User: The target is signal peptidase II from Cyanophyceae, possibly just one domain of it: MSFFSSEKLDKIISDRRLKLEKERQLILKKTQKWLDKYASDYGIKKAYIFGSVTYPNKFHQDSDVDLAVEEINPEKHFLAISLLSTYLEREVDIIKLNQCHFANRICEKGILWMKTP

The starting antibody Fv, with heavy (HC) and light (LC) chains each numbered sequentially, is: VH: DVQLQESGPSLVKPSQTLSLTCSVTGDSKTNFVLSWIRKFPGNRLEYMGFVYPDDGTTYNPSLKSRISITRDTSKNQYYLDLNSVTTEDTATYYCANFDHIYWGQGTLVTVSA VL: DIVLTQSPATLSVTPGNSVSLSCRASQSIGNLVHWYQQKSHESPRLLIKYASESDSGIPSRFSGSGSGTDFTLSINSVETEDFGMYFCQQAKKHIFTFGGGTKLEIK

Computed backbone of the complex, before any changes:
């Protein structure tokens, strides 16, 4: 026999939402840390983080992380994807803005990262 | 060019800690991402984990409670510690750089009573 | 985890003939697959990166193709030095995984 009350069920749901939101914020910070530390090795000077990681309560356990970049060294593009994926422990994609049909929306809605001079 | 070489014991008893060293020589960057990979009897390969230039690590979830990967930049050495080994940890252990151009020669570690 | 299924498990070939080795991914990995050769008592050797790009110094008889979930390593005119294990590895999603390998042996 289960002793669930509506208060216990509400708490379980709330705790799960809080845990996922904390994870979203952590992953967003790790993505920015990766860019701060490594972006210049790949020729990235300006990037936008976009997708569910940028919206409160939209991020799930298995959500990917997406970057849009103005430039990236083409010889290192796929290496950057692989490295960032292991660093964030999740699927990652890195796209070029000039090859993207929705670049304007990314620039409008995404979280900007720029290399500090 | 960069050369990698694993060193450590070839025989470890169950419940002990397996400790290996990867020595890096040649013209390598201090921002080297290094991985440990093992090959079991029967030819199954498994990534164990990575250590990044900022000393951050990413571990295989199946090993996360037992594994530690560290480095000493002054000696240009990388270390693998695997705690509480069993006979199922018998494997050839390799170090390799992230993009896998450079591999060590591998070292067979047997876990046996 | 992304599972890579390699087939066949063993491939016997007469030198001079050509072969193809298959690697199938459990989900799309774009072109983020690498192929390795491992001969007996040696470390793995990167042959093909990103599905189709030969690594430096790899003989031209080795080539790779495919995208998404289905990938192929081709060896044109197999030589006796080519026998050993061949592994595919995905580099799209943490944790990176290897296929179970194909053993290439001389008929």

Reply: All structures here, and all verdicts on whether binding rises, falls or holds, are computed rather than measured.

User: What do HC Y52T, D54L and T58S do together with LC H94N?

Reply: HC Tyr52 rests on target Leu83 and Tyr87, and HC Asp54 forms a salt bridge with target Lys33. HC Thr58 and LC His94 both contact target Thr86 and Glu89. The set is predicted to be very harmful and is dropped. No reliable pose emerges, perhaps because a ring and a charge pair vanish together.

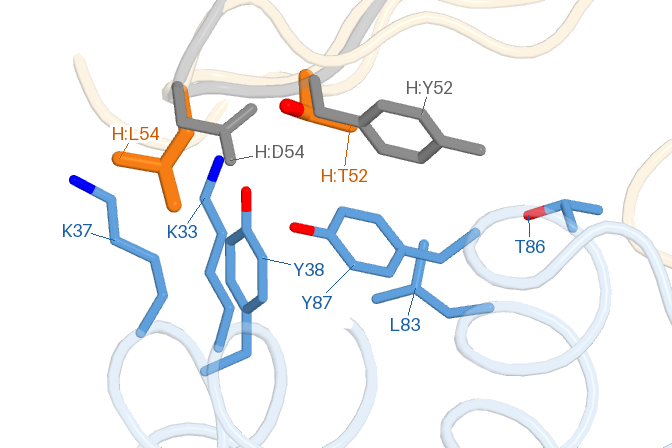
HC D54L and Y52T overlaid on the earlier pose near target Lys33, Leu83 and Tyr87, with old side chains gray, new ones orange and the target blue. These views use one predicted model apiece and draw its polar contacts as dashes; the text follows the consensus of the predictions, so the two can differ.

User: How about LC L32F and K93L?

Reply: LC Leu32 touches target Phe78, and LC Lys93 lies against target Glu91. The pair is predicted to be helpful and becomes the current lead. LC Phe32 now reaches target Ile81 and Ser82 as well, while LC Leu93 keeps the Glu91 contact. The broader ring plausibly covers more of the helix, though neither swap is tested alone.

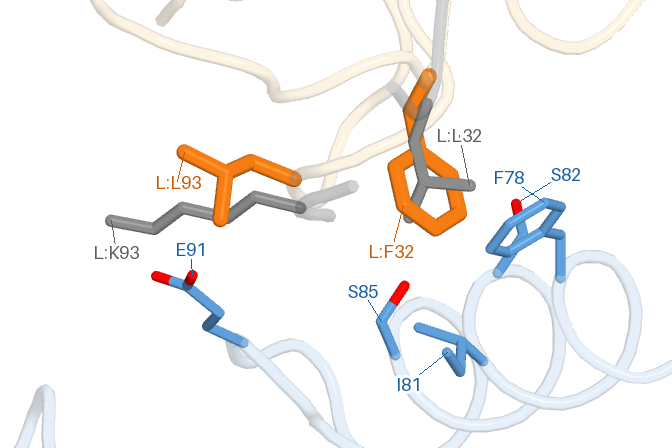
LC L32F and K93L beside target Phe78, Ile81, Ser82 and Glu91.

User: And HC V33K, F50A, Y52N and D99N?

Reply: HC Val33 and Asp99 graze target Leu83 and Leu79, respectively. HC Phe50 sits on target Thr86, and HC Tyr52 covers target Leu83, Thr86 and Tyr87, hydrogen bonding to the backbone of the last two. Predicted to be very harmful, this variant has no dependable pose. Removing two rings and putting a charge near a leucine probably spoils the nonpolar fit.

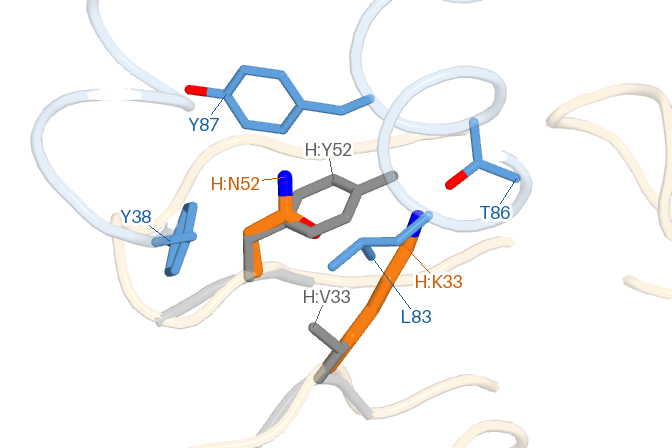
HC Y52N and V33K on the earlier pose, near target Leu83, Thr86 and Tyr87.

User: What of HC D54T with LC F96N?

Reply: In the current lead, HC Asp54 pairs with target Lys33, touches Lys37 and hydrogen bonds to Tyr38 and Tyr87. LC Phe96 lies on target Ser82 and Thr86. The swaps are predicted to be very harmful, leaving the placement uncertain. Threonine cannot balance the lysines' charge and asparagine offers less surface than a ring, so either could be responsible.

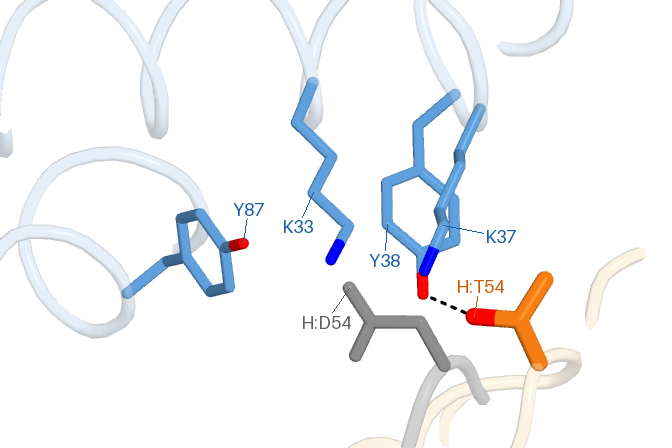
HC D54T with target Lys33, Lys37, Tyr38 and Tyr87.

User: Suppose we make HC F98L and LC F96L.

Reply: HC Phe98 spans target Leu79, Ser82, Leu83 and Thr86, sharing the serine and threonine with LC Phe96. This is predicted to be very harmful, and no convincing complex forms. Leucine is still hydrophobic, so ring size or shape seems to matter at one or both sites.

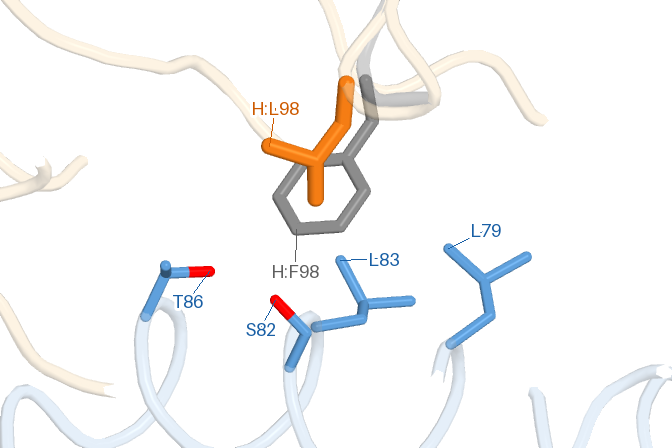
HC F98L on the earlier pose, facing target Leu79, Ser82, Leu83 and Thr86.

User: What happens with HC Y52F and G56L?

Reply: HC Tyr52 has its ring contacts and two backbone hydrogen bonds, while HC Gly56 makes no lasting contact. The round is predicted to be helpful, and this becomes the current lead. HC Phe52 keeps the packing without those bonds, and HC Leu56 adds contact with target Tyr87. LC His94 gains a hydrogen bond to target Glu89, while HC Thr58 loses its bond to the target Thr86 backbone. Nonpolar cover around Tyr87 may outweigh the lost bonds.

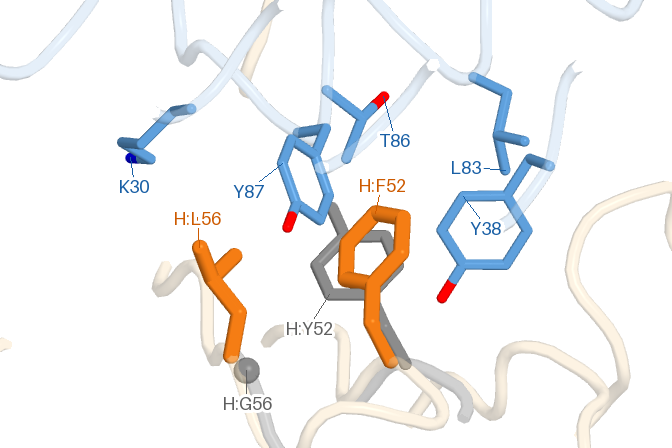
HC Y52F and G56L near target Leu83, Thr86 and Tyr87.

User: How do LC N31V and H94T fare?

Reply: LC Asn31 touches target Phe78, and LC His94 hydrogen bonds to target Glu89. Together the swaps are predicted to be harmful, so the current lead stands. LC Val31 still meets Phe78, but LC Thr94 shifts to target Thr86, and a salt bridge between LC Lys92 and target Glu91 disappears. Weaker contact with that acidic loop is a likely cost.

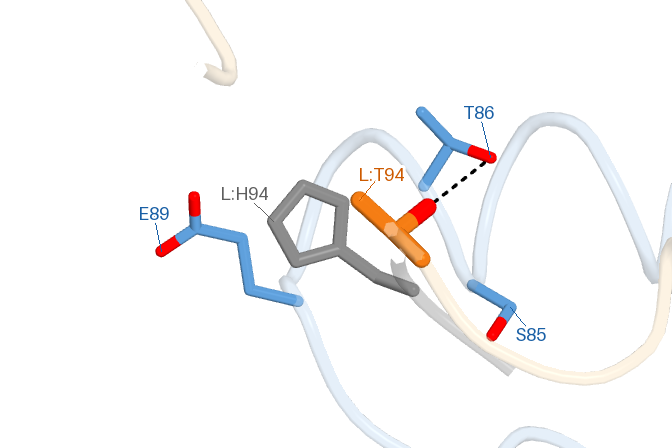
LC H94T beside target Ser85, Thr86 and Glu89.

User: What about HC F52Y with D54G?

Reply: HC Phe52 covers target Leu83, Thr86 and Tyr87, while HC Asp54 engages target Lys33, Lys37 and Tyr87. The combination is predicted to be very harmful, with no trustworthy pose. Earlier leads accommodate tyrosine at HC 52, so suspicion falls on the glycine, which removes the charge pair and loosens the loop.

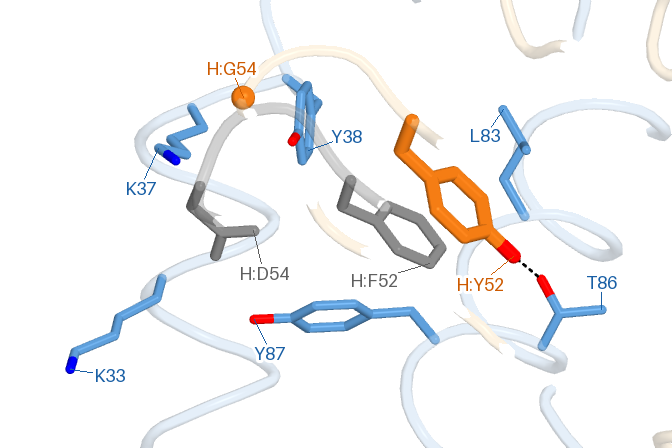
HC F52Y and D54G near target Lys33, Lys37, Leu83 and Tyr87.

User: And HC F52L with LC N31V, F32V and Y50D?

Reply: HC Phe52 sits on the target's Leu83 patch. All three LC residues contact target Phe78, with LC Phe32 also reaching Ile81 and LC Tyr50 bonding to the Leu79 backbone. These swaps are predicted to be very harmful, and the pose is unresolved. Losing three rings and placing an acid by Phe78 probably strips away too much packing.

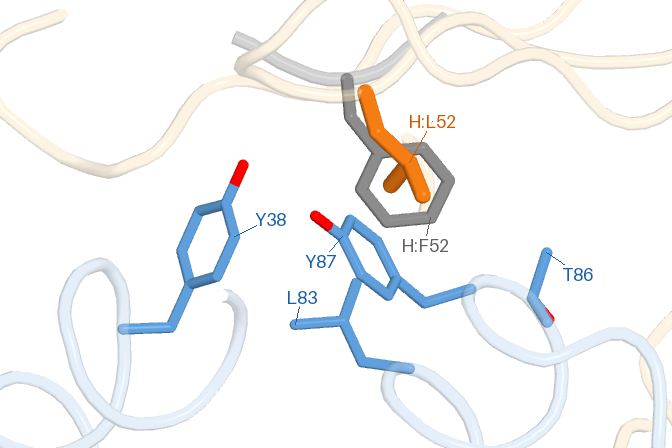
HC F52L on the earlier pose, with target Leu83, Thr86 and Tyr87.

User: What does HC D99A with LC F96L do?

Reply: Both old contacts are light in the current lead: HC Asp99 on target Leu79, and LC Phe96 on target Ser82 and Thr86. The pair is predicted to be harmful and is set aside. HC Ala99 loses touch, and LC Leu96 only brushes Thr86. Such small losses explain little, but the surviving pose hints that HC F98L drives the earlier collapse with LC F96L.

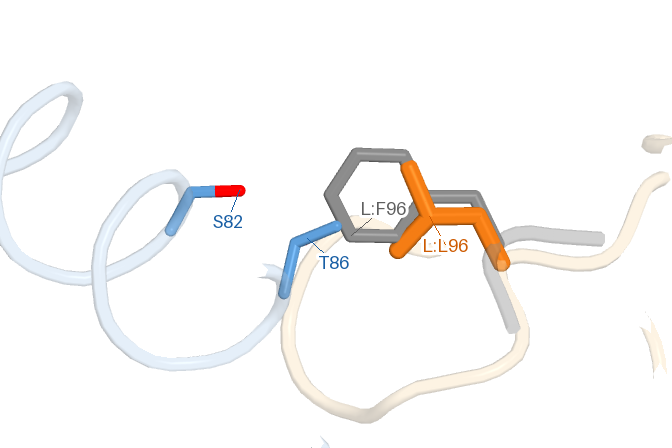
LC F96L near target Ser82 and Thr86.

User: How about HC F52A and L56H?

Reply: HC Phe52 and Leu56 both press on target Tyr87, the ring also covering Leu83 and Thr86. Replacing them is predicted to be very harmful, and no clear pose remains. Alanine likely leaves a gap that a more polar histidine nearby cannot make up for.

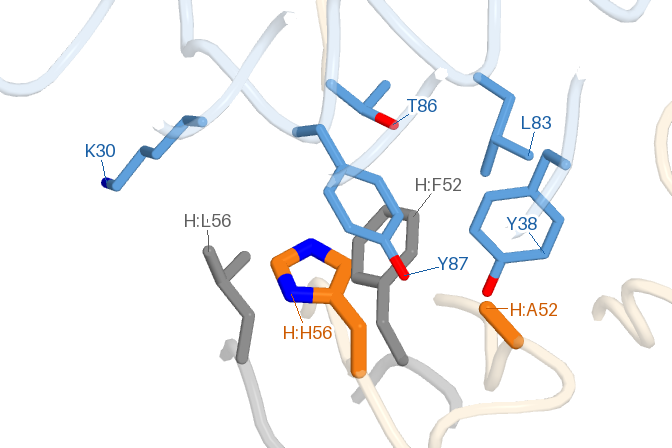
HC F52A and L56H around target Leu83, Thr86 and Tyr87.

User: And HC F50L with LC F96V?

Reply: Both phenylalanines meet target Thr86, the LC one only lightly. This round is predicted to be harmful and is not kept. HC Leu50 retains its contact, but LC Val96 has none, and hydrogen bonds from LC Lys92 to the target Ser85 backbone and LC His94 to target Glu89 vanish. The rings may help position that LC loop.

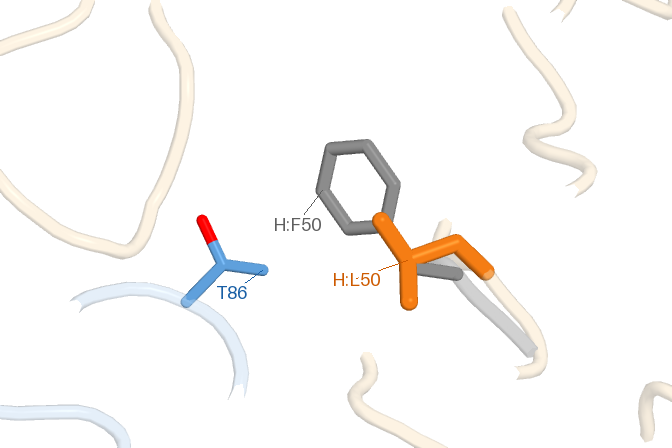
HC F50L next to target Thr86.

User: What comes of HC T58V with LC G30K, N31V and A91S?

Reply: HC Thr58 touches target Glu89, LC Gly30 has no stable partner, LC Asn31 meets target Phe78, and the LC Ala91 backbone bonds to target Ser82. The set is predicted to be helpful and becomes the current lead. HC Val58 adds packing on target Thr86, LC Lys30 brushes target Asp93, and the other two keep their contacts. Extra nonpolar contact and a favorable charge may contribute, but the credit cannot be divided.

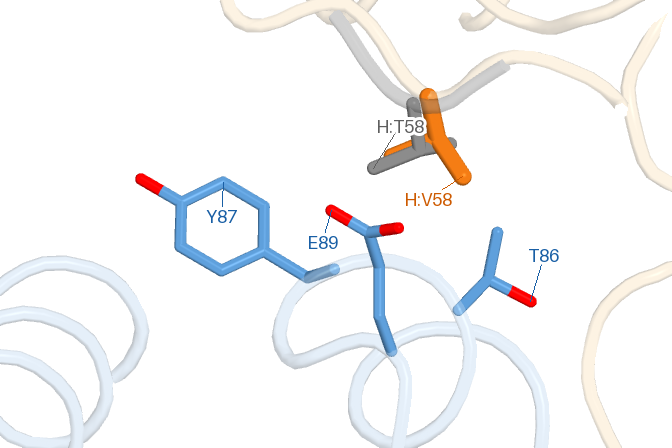
HC T58V beside target Thr86, Tyr87 and Glu89.

User: What about HC L34W and LC H94T?

Reply: HC Leu34 makes no consistent target contact, and LC His94 rests on target Glu89. The swaps are predicted to be harmful, leaving the current lead in place. LC Thr94 keeps Glu89 and bonds to the target Ser85 backbone. HC Trp34 stays off the target, yet HC Asn31 loses target Tyr38 and Asp41, while HC Asp54 gains bonds to Tyr38. The bulky tryptophan may shift its loop, though H94T has now appeared in two unfavorable rounds.

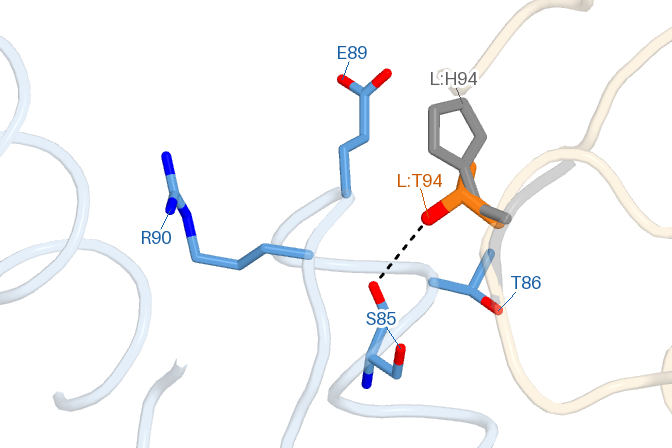
LC H94T with target Ser85, Thr86, Glu89 and Arg90.

User: How do HC D54L, L56M and V58I do with LC L93W?

Reply: HC Asp54 has its salt bridge to target Lys33, HC Leu56 covers target Tyr87, HC Val58 meets target Thr86 and Glu89, and LC Leu93 touches target Glu91. Predicted to be harmful, the set is dropped. HC Leu54 merely rests on Lys33, and HC Ile58 loses Thr86. HC Met56 adds target Lys30 and LC Trp93 keeps Glu91, but that apparently cannot offset the lost salt bridge and Tyr87 hydrogen bond.

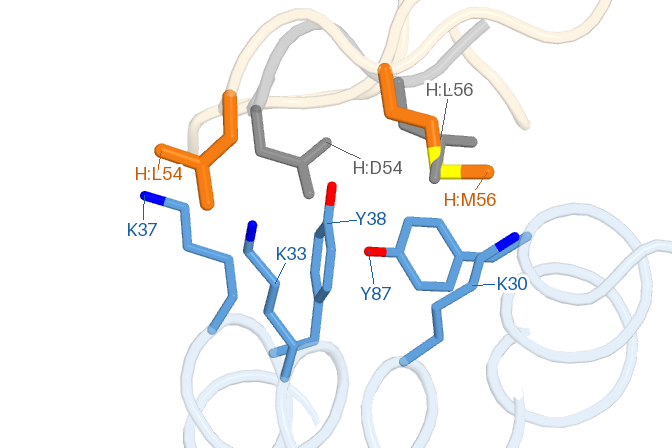
HC D54L and L56M near target Lys30, Lys33, Lys37 and Tyr87.

User: And HC T30E with F32E?

Reply: Neither HC Thr30 nor HC Phe32 holds onto the target. The pair is predicted to be harmless, with binding about unchanged, and is not carried forward. Neither glutamate finds a partner, which probably explains why the added charge matters so little.

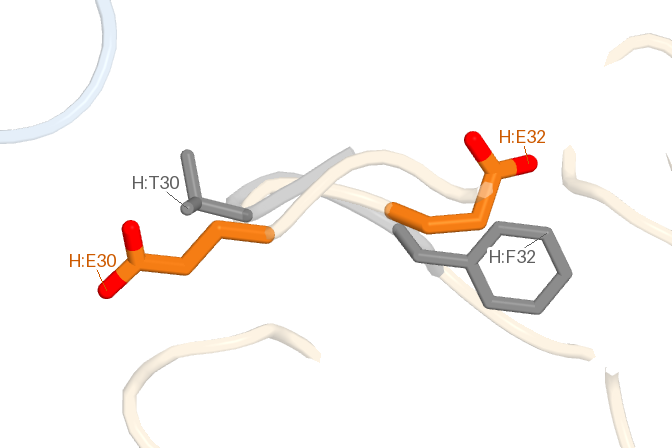
HC T30E and F32E, with no target residue close enough to draw.

User: What do HC D54T and F98V do?

Reply: HC Asp54 engages the target's lysines and Tyr87, and HC Phe98 spans the target helix from Leu79 to Thr86. The change is predicted to be very harmful, with no credible pose. Two likely anchors go at once, so their shares are unknown.

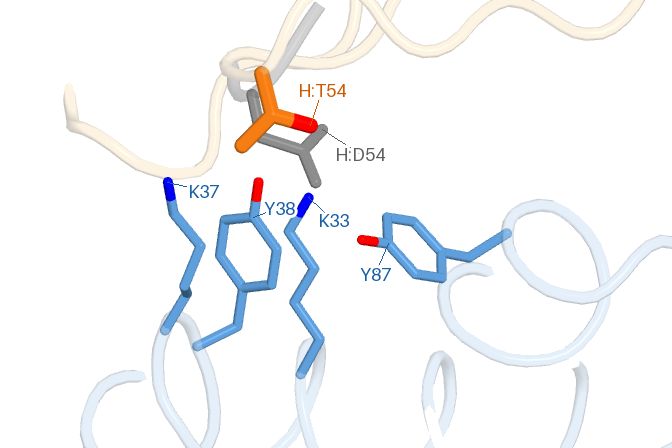
HC D54T on the earlier pose, near target Lys33, Lys37, Tyr38 and Tyr87.

User: What about HC L56V and D99S with LC H94S and F96N?

Reply: HC Leu56 contacts target Tyr87, HC Asp99 target Leu79, and LC His94 target Glu89, while LC Phe96 grazes target Ser82 and Thr86. The set is predicted to be very harmful and is discarded, although a pose persists. HC Val56 keeps Tyr87, HC Ser99 only skims Leu79, and both new LC residues reach just Thr86. HC Asn31 again loses target Tyr38 and Asp41. Despite new hydrogen bonds elsewhere, four smaller side chains probably loosen the fit.

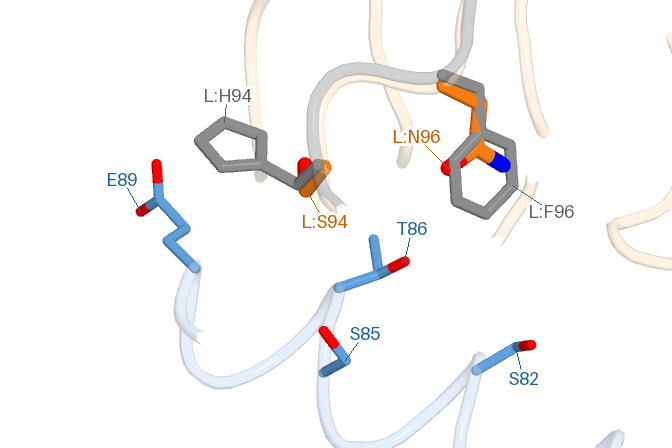
LC H94S and F96N beside target Ser82, Ser85, Thr86 and Glu89.

User: Which design is best overall?

Reply: The current lead, carrying HC Y52F, G56L and T58V with LC G30K, N31V, L32F, A91S and K93L. It has a confidently modelled interface and is predicted to bind far better than the start.

Its sequence is: VH: DVQLQESGPSLVKPSQTLSLTCSVTGDSKTNFVLSWIRKFPGNRLEYMGFVFPDDLTVYNPSLKSRISITRDTSKNQYYLDLNSVTTEDTATYYCANFDHIYWGQGTLVTVSA VL: DIVLTQSPATLSVTPGNSVSLSCRASQSIKVFVHWYQQKSHESPRLLIKYASESDSGIPSRFSGSGSGTDFTLSINSVETEDFGMYFCQQSKLHIFTFGGGTKLEIK

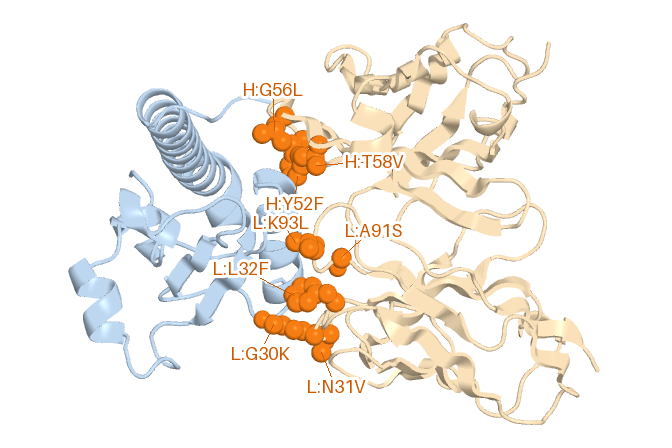
The whole final complex, with the target pale blue, the binder pale orange and side chains that differ from the start as orange spheres.

User: So what does this target want from a binder?

Reply: The predictions favor broad aromatic cover of the target helix from Phe78 to Tyr87. That means rings at HC 50, 52 and 98 and LC 32, 50 and 96, supported by nonpolar side chains such as HC Leu56, HC Val58 and LC Val31. At the edges, they favor an acid at HC 54 facing target Lys33, histidine at LC 94 by target Glu89, and the retained LC Lys92 paired with target Glu91.

Because swaps always come in groups, each single preference is an inference. The pattern argues against shrinking the rings or making them polar, removing HC Asp54, or trimming lightly touching residues such as HC Asp99 and LC Phe96. Added bulk or acidity at HC positions that never reach the target brings no predicted gain.